The target is a bacterial TIGR01777 family protein.

Target sequence: MKIVITGATGFIGTPLSGLLICAGHHLTILTRALRRTASRSAHVQHVEWNPADEAGVVARVDGCDAVINLAGENIAARRWTKKQKEKILTSRVSATQCLVRSIQKAGVKPRVLISTSAMGYYGPRGDESLDETAPCGKGFLASTCKAWEAHAVRAEDFGVRVVRLRIGVVLGKGGGALEKMTPPFKCFLGGWLGSGEQWMSWIHLEDVVRLIDACLTNGNLKGPVNVTAPEPVTNKVFSIALAEALNRPCLMPVPSFALKVLFGEMADELLLKGQRVIPRKALDMGFEFRFPEIHGALESIFGVQQ

Starting binder sequence: DDDDDEKVFAFWDEWMAQAKELEPVIDRWLARRRRGDADDDEEEEVISRILSLFFEFYFFVFSRLLRSN

Modelled complex:
Amino acid sequence: MKIVITGATGFIGTPLSGLLICAGHHLTILTRALRRTASRSAHVQHVEWNPADEAGVVARVDGCDAVINLAGENIAARRWTKKQKEKILTSRVSATQCLVRSIQKAGVKPRVLISTSAMGYYGPRGDESLDETAPCGKGFLASTCKAWEAHAVRAEDFGVRVVRLRIGVVLGKGGGALEKMTPPFKCFLGGWLGSGEQWMSWIHLEDVVRLIDACLTNGNLKGPVNVTAPEPVTNKVFSIALAEALNRPCLMPVPSFALKVLFGEMADELLLKGQRVIPRKALDMGFEFRFPEIHGALESIFGVQQ
Amino acid sequence: DDDDDEKVFAFWDEWMAQAKELEPVIDRWLARRRRGDADDDEEEEVISRILSLFFEFYFFVFSRLLRSN
């Protein structure tokens, strides 16, 4: 396939690009910081992405088979001030709008748009199991994901299959949540957050990449897709499993008030509350998770840590 | 305000950087312990640095709670 991809140099995008190249696809990587060169094969082109240059983006999308949109500002990079929340929202919406307008203006349209979203779509929830039919929740992340997905869905007006990836907590080396979580554990200061009863819908990075590939190739797969392992865990269970994988204690739970002082609203939406999300569509299509269980997933990431 | 938010994230970023700098020191100490080569003075120094991170974290948190009252 000829694939146009944004966010290809990020945590998910790097291993995804590797898988797609090995499968014989041709990638056009749209990037705002054009720094990579000839180390890419004849199967890979790097193109500067300027959303203001509509004609340039249309030229890259025209005649491609698929568009994969992974672009967005890191939601945990800074405390959620009004200005930061606007940046999180606009970075996702403007990127998605640019790609959808380019699809609209393309003479030969892609067959599929795969666009990212997040578990935040569902908002904070209790113990209720949530599949892809569950309604949008409340809060900053829910409203952001709702707007983000609504812009992606407009590509359906042009006959394009749209997959909206509602991605959980991605676990892997070299980024993501584990990069922020492991230092306290390695310093013997690990523990769960708040009560530890909040749900974490997690997924191994390898399975994220494999599920995105399945969404590319399965023409019947459309709409929202929960990208999460089949067994969500509570934060306490996760924290104990992480400590075990790192061969460290899990004895220093962080009180809710400390997290609220440090992270404000972000503490409530990202750290102290969560969602119990089930990957119903992936399971129904027969997708086989390589890492369906948290202990095996963490062992694969941290190696033979006893 | 925005200045206070910057101070909180600056503290957190520096705290995380210190934790990351301490990781290899702890790893080397643990490796020596497995071989039977670690001494009590080294162990006390490592524990002291871990405790310093703990107290820095909660001192900052507590100081901010007192100012918000």

All structures and changes in binding described here are computed predictions, not measurements.

## Mutant 1: Asp27→Glu/Ile50→Tyr

In the starting binder, which serves as the first baseline, Asp27 on helix 1 forms salt bridges with target Lys186 and Arg248, and Ile50 on helix 2 rests against target Leu189. Predicted affinity is much lower for the double mutant, and it is discarded. No reliable binding mode emerges. A displaced carboxylate or a crowded tyrosine ring could be responsible, but the two effects cannot be separated.

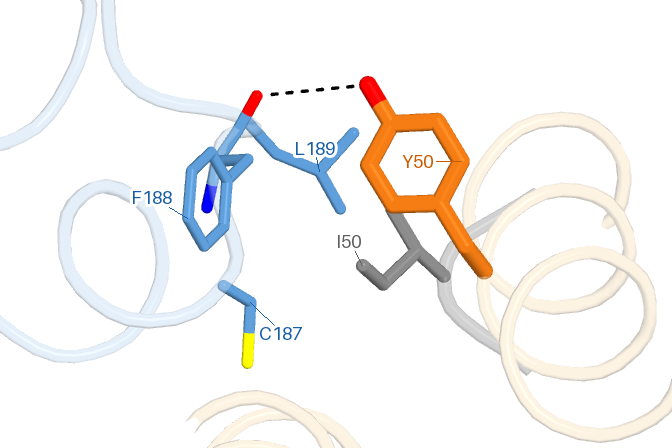
Ile50→Tyr, with the old side chain in gray, the new one in orange, and target Cys187, Phe188 and Leu189 in blue. Throughout, dashed lines are the polar contacts of just the one model drawn; some don't hold up in repeat predictions, and the text doesn't count them.

## Mutant 2: Ala19→Val/Ile26→Phe

Both positions lie on helix 1, where Ala19 grazes target Pro183 and Cys187, and Ile26 contacts target Cys187 and Phe188. Together the mutations lower predicted affinity sharply, so the baseline stands. The mutant cannot be placed on the target with confidence. Both side chains grow, which suggests that at least one site lacks room for extra bulk.

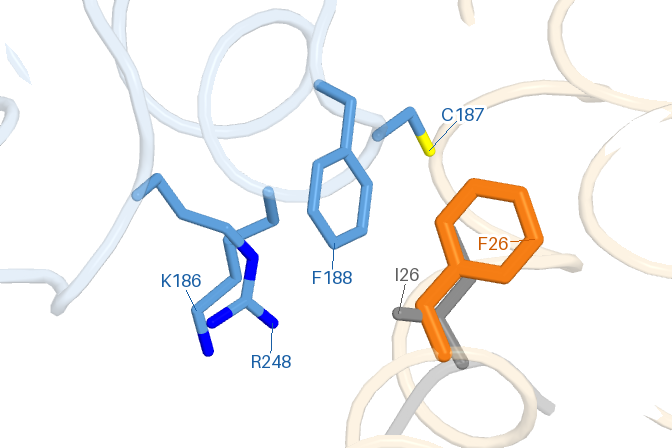
Ile26→Phe beside target Lys186, Cys187, Phe188 and Arg248.

## Mutant 3: Glu23→Ala

Glu23, on helix 1, lies against target Pro183 and Lys186. With alanine here, predicted affinity is much higher, and this mutant becomes the baseline. Ala23 retains only the Lys186 contact, while binder Phe9 gains a contact with target Met266 and binder Phe11 one with target Leu262. The glutamate makes no salt bridge despite the nearby lysine, so removing it may avoid the cost of partly burying a charge and let the helix settle more favorably.

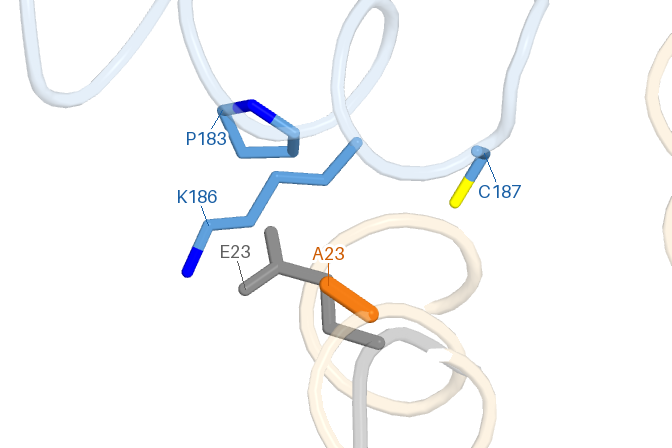
Glu23→Ala with target Pro183, Lys186 and Cys187.

## Mutant 4: Val8→Ala

Near the start of helix 1, Val8 touches target Leu262. Predicted affinity is essentially unchanged by the truncation, and valine is retained. Alanine still reaches Leu262, so the extra methyl groups of valine probably contribute little.

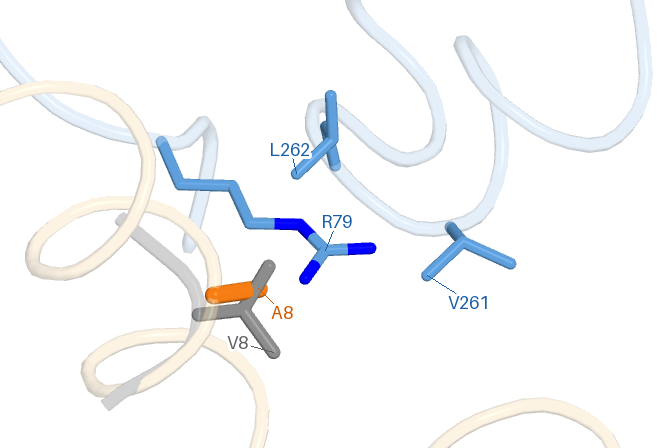
Val8→Ala near target Arg79, Val261 and Leu262.

## Mutant 5: Tyr58→Trp

Tyr58 on helix 2 sits against target Pro255. The mutant has about the same predicted affinity as the baseline and is not carried forward. Tryptophan keeps Pro255 and adds target Phe257 and Ala258, but binder Phe9 loses target Phe263 and Met266, and binder Phe57 loses target Val254. The local gain from the larger ring appears to be offset elsewhere.

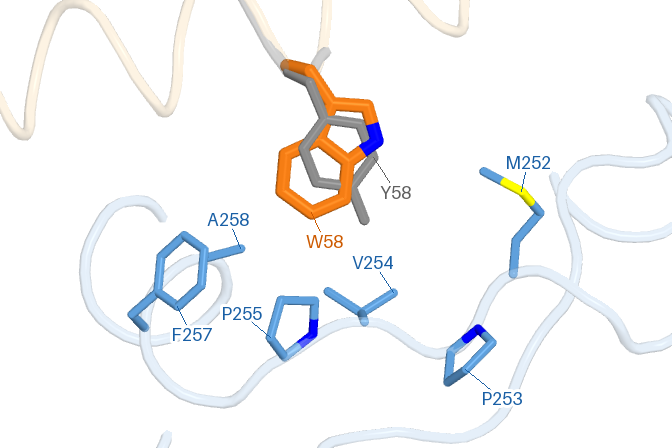
Tyr58→Trp with target residues including Pro255, Phe257 and Ala258.

## Mutant 6: Phe9→Tyr/Val61→Phe

Phe9 on helix 1 contacts the target loop at Ala77, Arg78 and Arg79, along with Phe263 and Met266. Val61 on helix 2 meets target Phe257, Ala258 and Val261. Predicted affinity is far lower, and neither mutation is kept.

Tyr9 hydrogen-bonds to the Arg79 backbone but touches only Arg78 and Arg79, while Phe61 adds target Leu262. Binder Tyr58 gains target Met252, but binder Phe11, Ile50 and Phe57 lose target Leu262, Leu189 and Val254, respectively. These scattered losses suggest that added bulk shifts the helices, although neither mutation can be singled out.

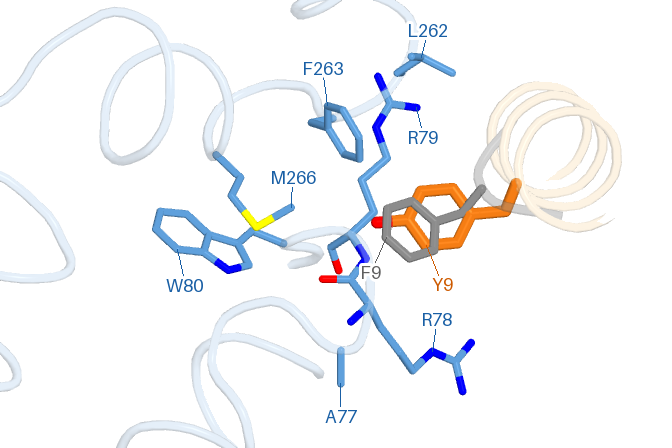
Phe9→Tyr with target residues including Ala77, Arg78, Arg79, Phe263 and Met266.

## Mutant 7: Lys20→Ser

Lys20 on helix 1 contacts target Pro183 and lies close to the like charge of target Lys180. Serine leaves predicted affinity about where it was, and the baseline is unchanged. Ser20 only brushes Pro183. Relief of repulsion may balance the lost packing, or neither may matter much.

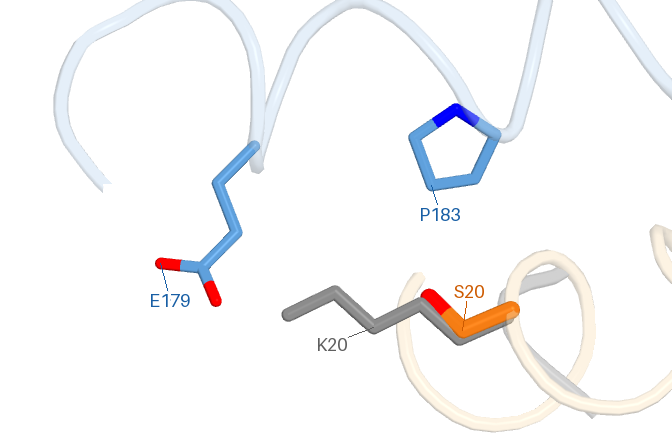
Lys20→Ser near target Glu179 and Pro183.

## Mutant 8: Val8→Glu

Binder Val8, which touches target Leu262, is here replaced by an acidic residue. No appreciable change in predicted affinity follows, so valine again stays. Glu8 preserves the Leu262 contact and forms a salt bridge with target Arg79, which may only repay the cost of desolvating the charges. Taken with the alanine result, this points to a tolerant position.

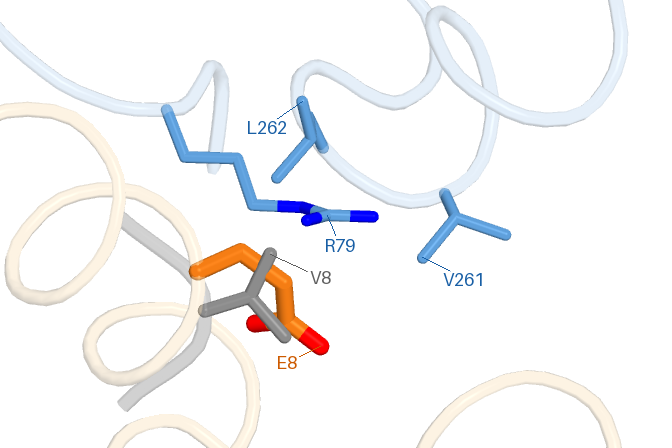
Val8→Glu with target Arg79, Val261 and Leu262.

## Mutant 9: Phe9→Gln/Lys20→Ser

In the baseline, Phe9 spans target Ala77, Arg78, Arg79, Phe263 and Met266, and Lys20 touches target Pro183 near Lys180. Predicted affinity is higher for this pair, and both mutations join Ala23 in the new baseline.

Gln9 keeps only the Arg78 and Arg79 contacts and hydrogen-bonds to the Arg79 backbone. Ser20 makes marginal contact with Pro183, and binder Asp5 loses its packing against Arg79. Because Lys20→Ser alone is neutral, the gain probably comes from Gln9, though it could depend on the pairing. Tyr9 also bonds to this backbone in mutant 6, so the bond does not guarantee a gain. The slimmer, flexible amide may suit the loop better, or Phe61 may mask a benefit in that mutant.

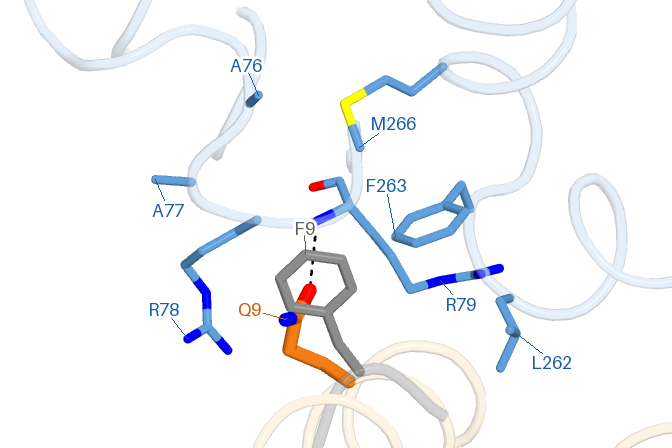
Phe9→Gln with target residues including Ala77, Arg78, Arg79, Phe263 and Met266.

## Mutant 10: Arg64→Phe

Toward the end of helix 2, Arg64 leans on target Val261. Predicted affinity is similar with phenylalanine, which is not adopted. The ring also contacts Val261, while binder Phe60 loses target Leu262. The aliphatic part of arginine may already supply what packing this site offers.

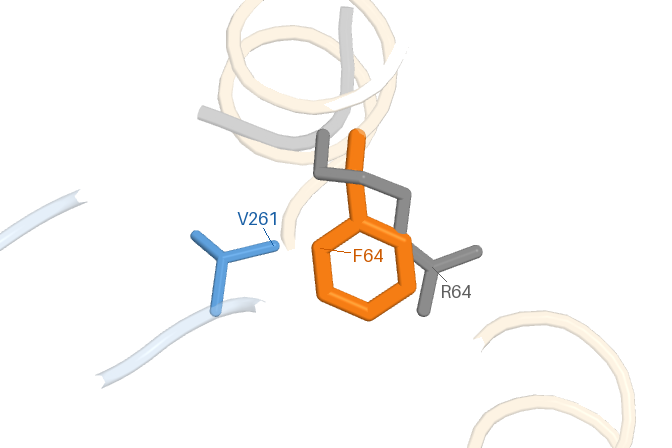
Arg64→Phe beside target Val261.

## Mutant 11: Ala19→Tyr

In the current baseline, Ala19 on helix 1 rests against target Pro183. Tyrosine gives a much lower predicted affinity and is rejected. The complex is too uncertain for new contacts to be assigned. The likely cause is that a large ring cannot fit where the helix passes close to the target. Mutant 2, which carries valine here, is consistent with this but does not isolate the position.

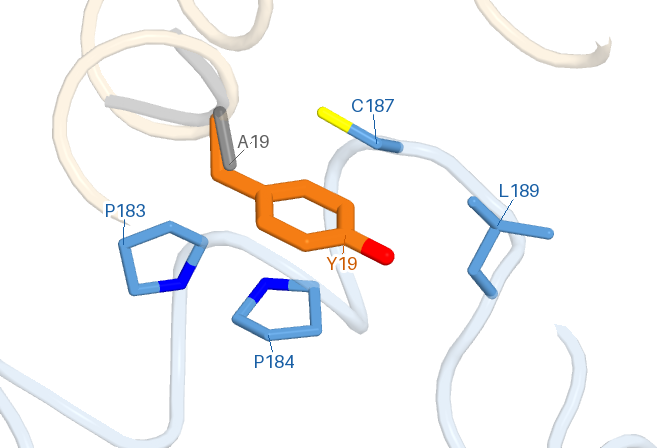
Ala19→Tyr with target Pro183, Pro184, Cys187 and Leu189.

## Mutant 12: Asp3→Glu

Asp3, at the amino-terminal end of helix 1, has no persistent contact with the target. The mutation is neutral for predicted affinity and is not retained. Glu3 likewise finds no steady partner, and a change that preserves charge outside the interface would be expected to do little.

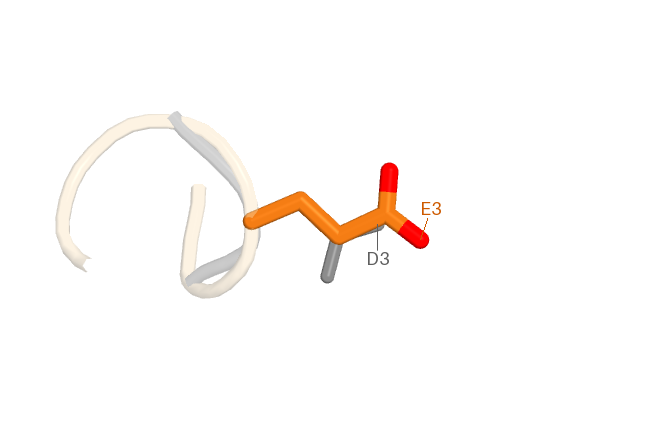
Asp3→Glu, with no target residue near enough to be shown.

## Mutant 13: Leu66→Ala

Leu66 lies at the carboxy-terminal end of helix 2 and does not consistently touch the target. Predicted affinity holds level with alanine, and the baseline remains. Ala66 makes no lasting contact either, suggesting that the leucine side chain is dispensable for the modelled interaction.

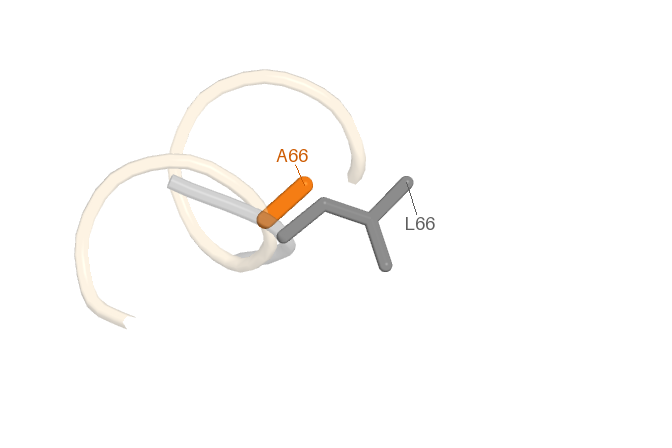
Leu66→Ala, with no target residue within drawing distance.

## Mutant 14: Ala31→Pro/Arg64→Phe

Ala31 on helix 1 has no stable target contact, whereas Arg64 on helix 2 touches target Val261. The double mutant is comparable to the baseline in predicted affinity and is set aside. Pro31 stays out of the interface, Phe64 contacts Val261, and binder Phe60 loses target Leu262, as in mutant 10. Proline usually disrupts helices, but may be tolerated here because it lies beyond the last contacting residue of helix 1.

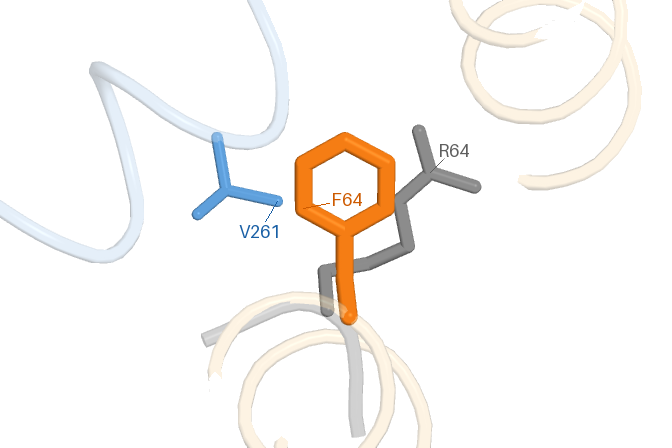
Arg64→Phe in the double mutant, next to target Val261.

## Final design and target preferences

The best design is mutant 9, which carries Phe9→Gln/Lys20→Ser/Glu23→Ala relative to the start. Its predicted affinity is much higher than that of the starting binder, and its interface is modelled with confidence.

Final binder sequence: DDDDDEKVQAFWDEWMAQASELAPVIDRWLARRRRGDADDDEEEEVISRILSLFFEFYFFVFSRLLRSN

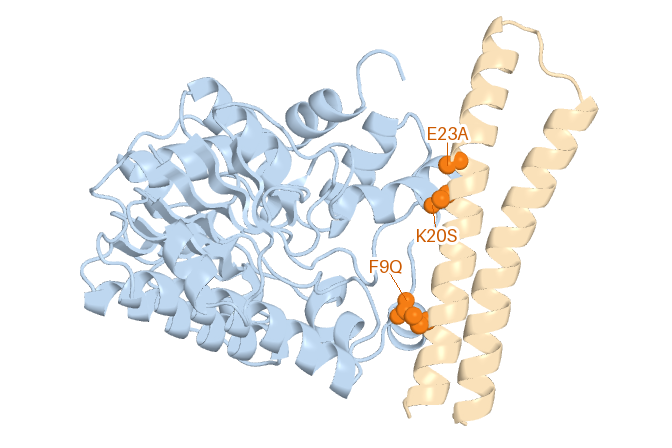
The final complex, with the target in pale blue, the binder in pale orange, and side chains that differ from the start as orange spheres.

The predictions favor a largely hydrophobic two-helix face covering two target patches. Binder Trp15, Met16, Ala19, Leu22, Ile26, Leu30, Ile50, Leu53 and Phe54 cover the patch around target Pro183, Pro184 and Cys187 to Leu189. Binder Phe11, Trp12, Phe57, Tyr58, Phe60, Val61, Phe62 and Leu65 cover the stretch from target Pro255 to Phe263. Salt bridges link binder Asp5 to target Arg79, and binder Asp27 to target Lys186 and Arg248. Most of these positions are not mutated individually, so their importance is inferred from contacts.

The clearest predicted preference is for alanine at binder positions 19 and 23, facing the target helix that bears Pro183 and Lys186. At position 9, glutamine bonded to the target Arg79 backbone is favored, at least alongside Ser20. Binder positions 3, 8, 20, 31, 58, 64 and 66 tolerate the substitutions tried, and an added contact or salt bridge does not by itself raise predicted affinity. The predictions argue against glutamate at 23 and a large ring at 19. They also suggest caution with aromatic residues at 26, 50 and 61, although each is tested only with a second mutation.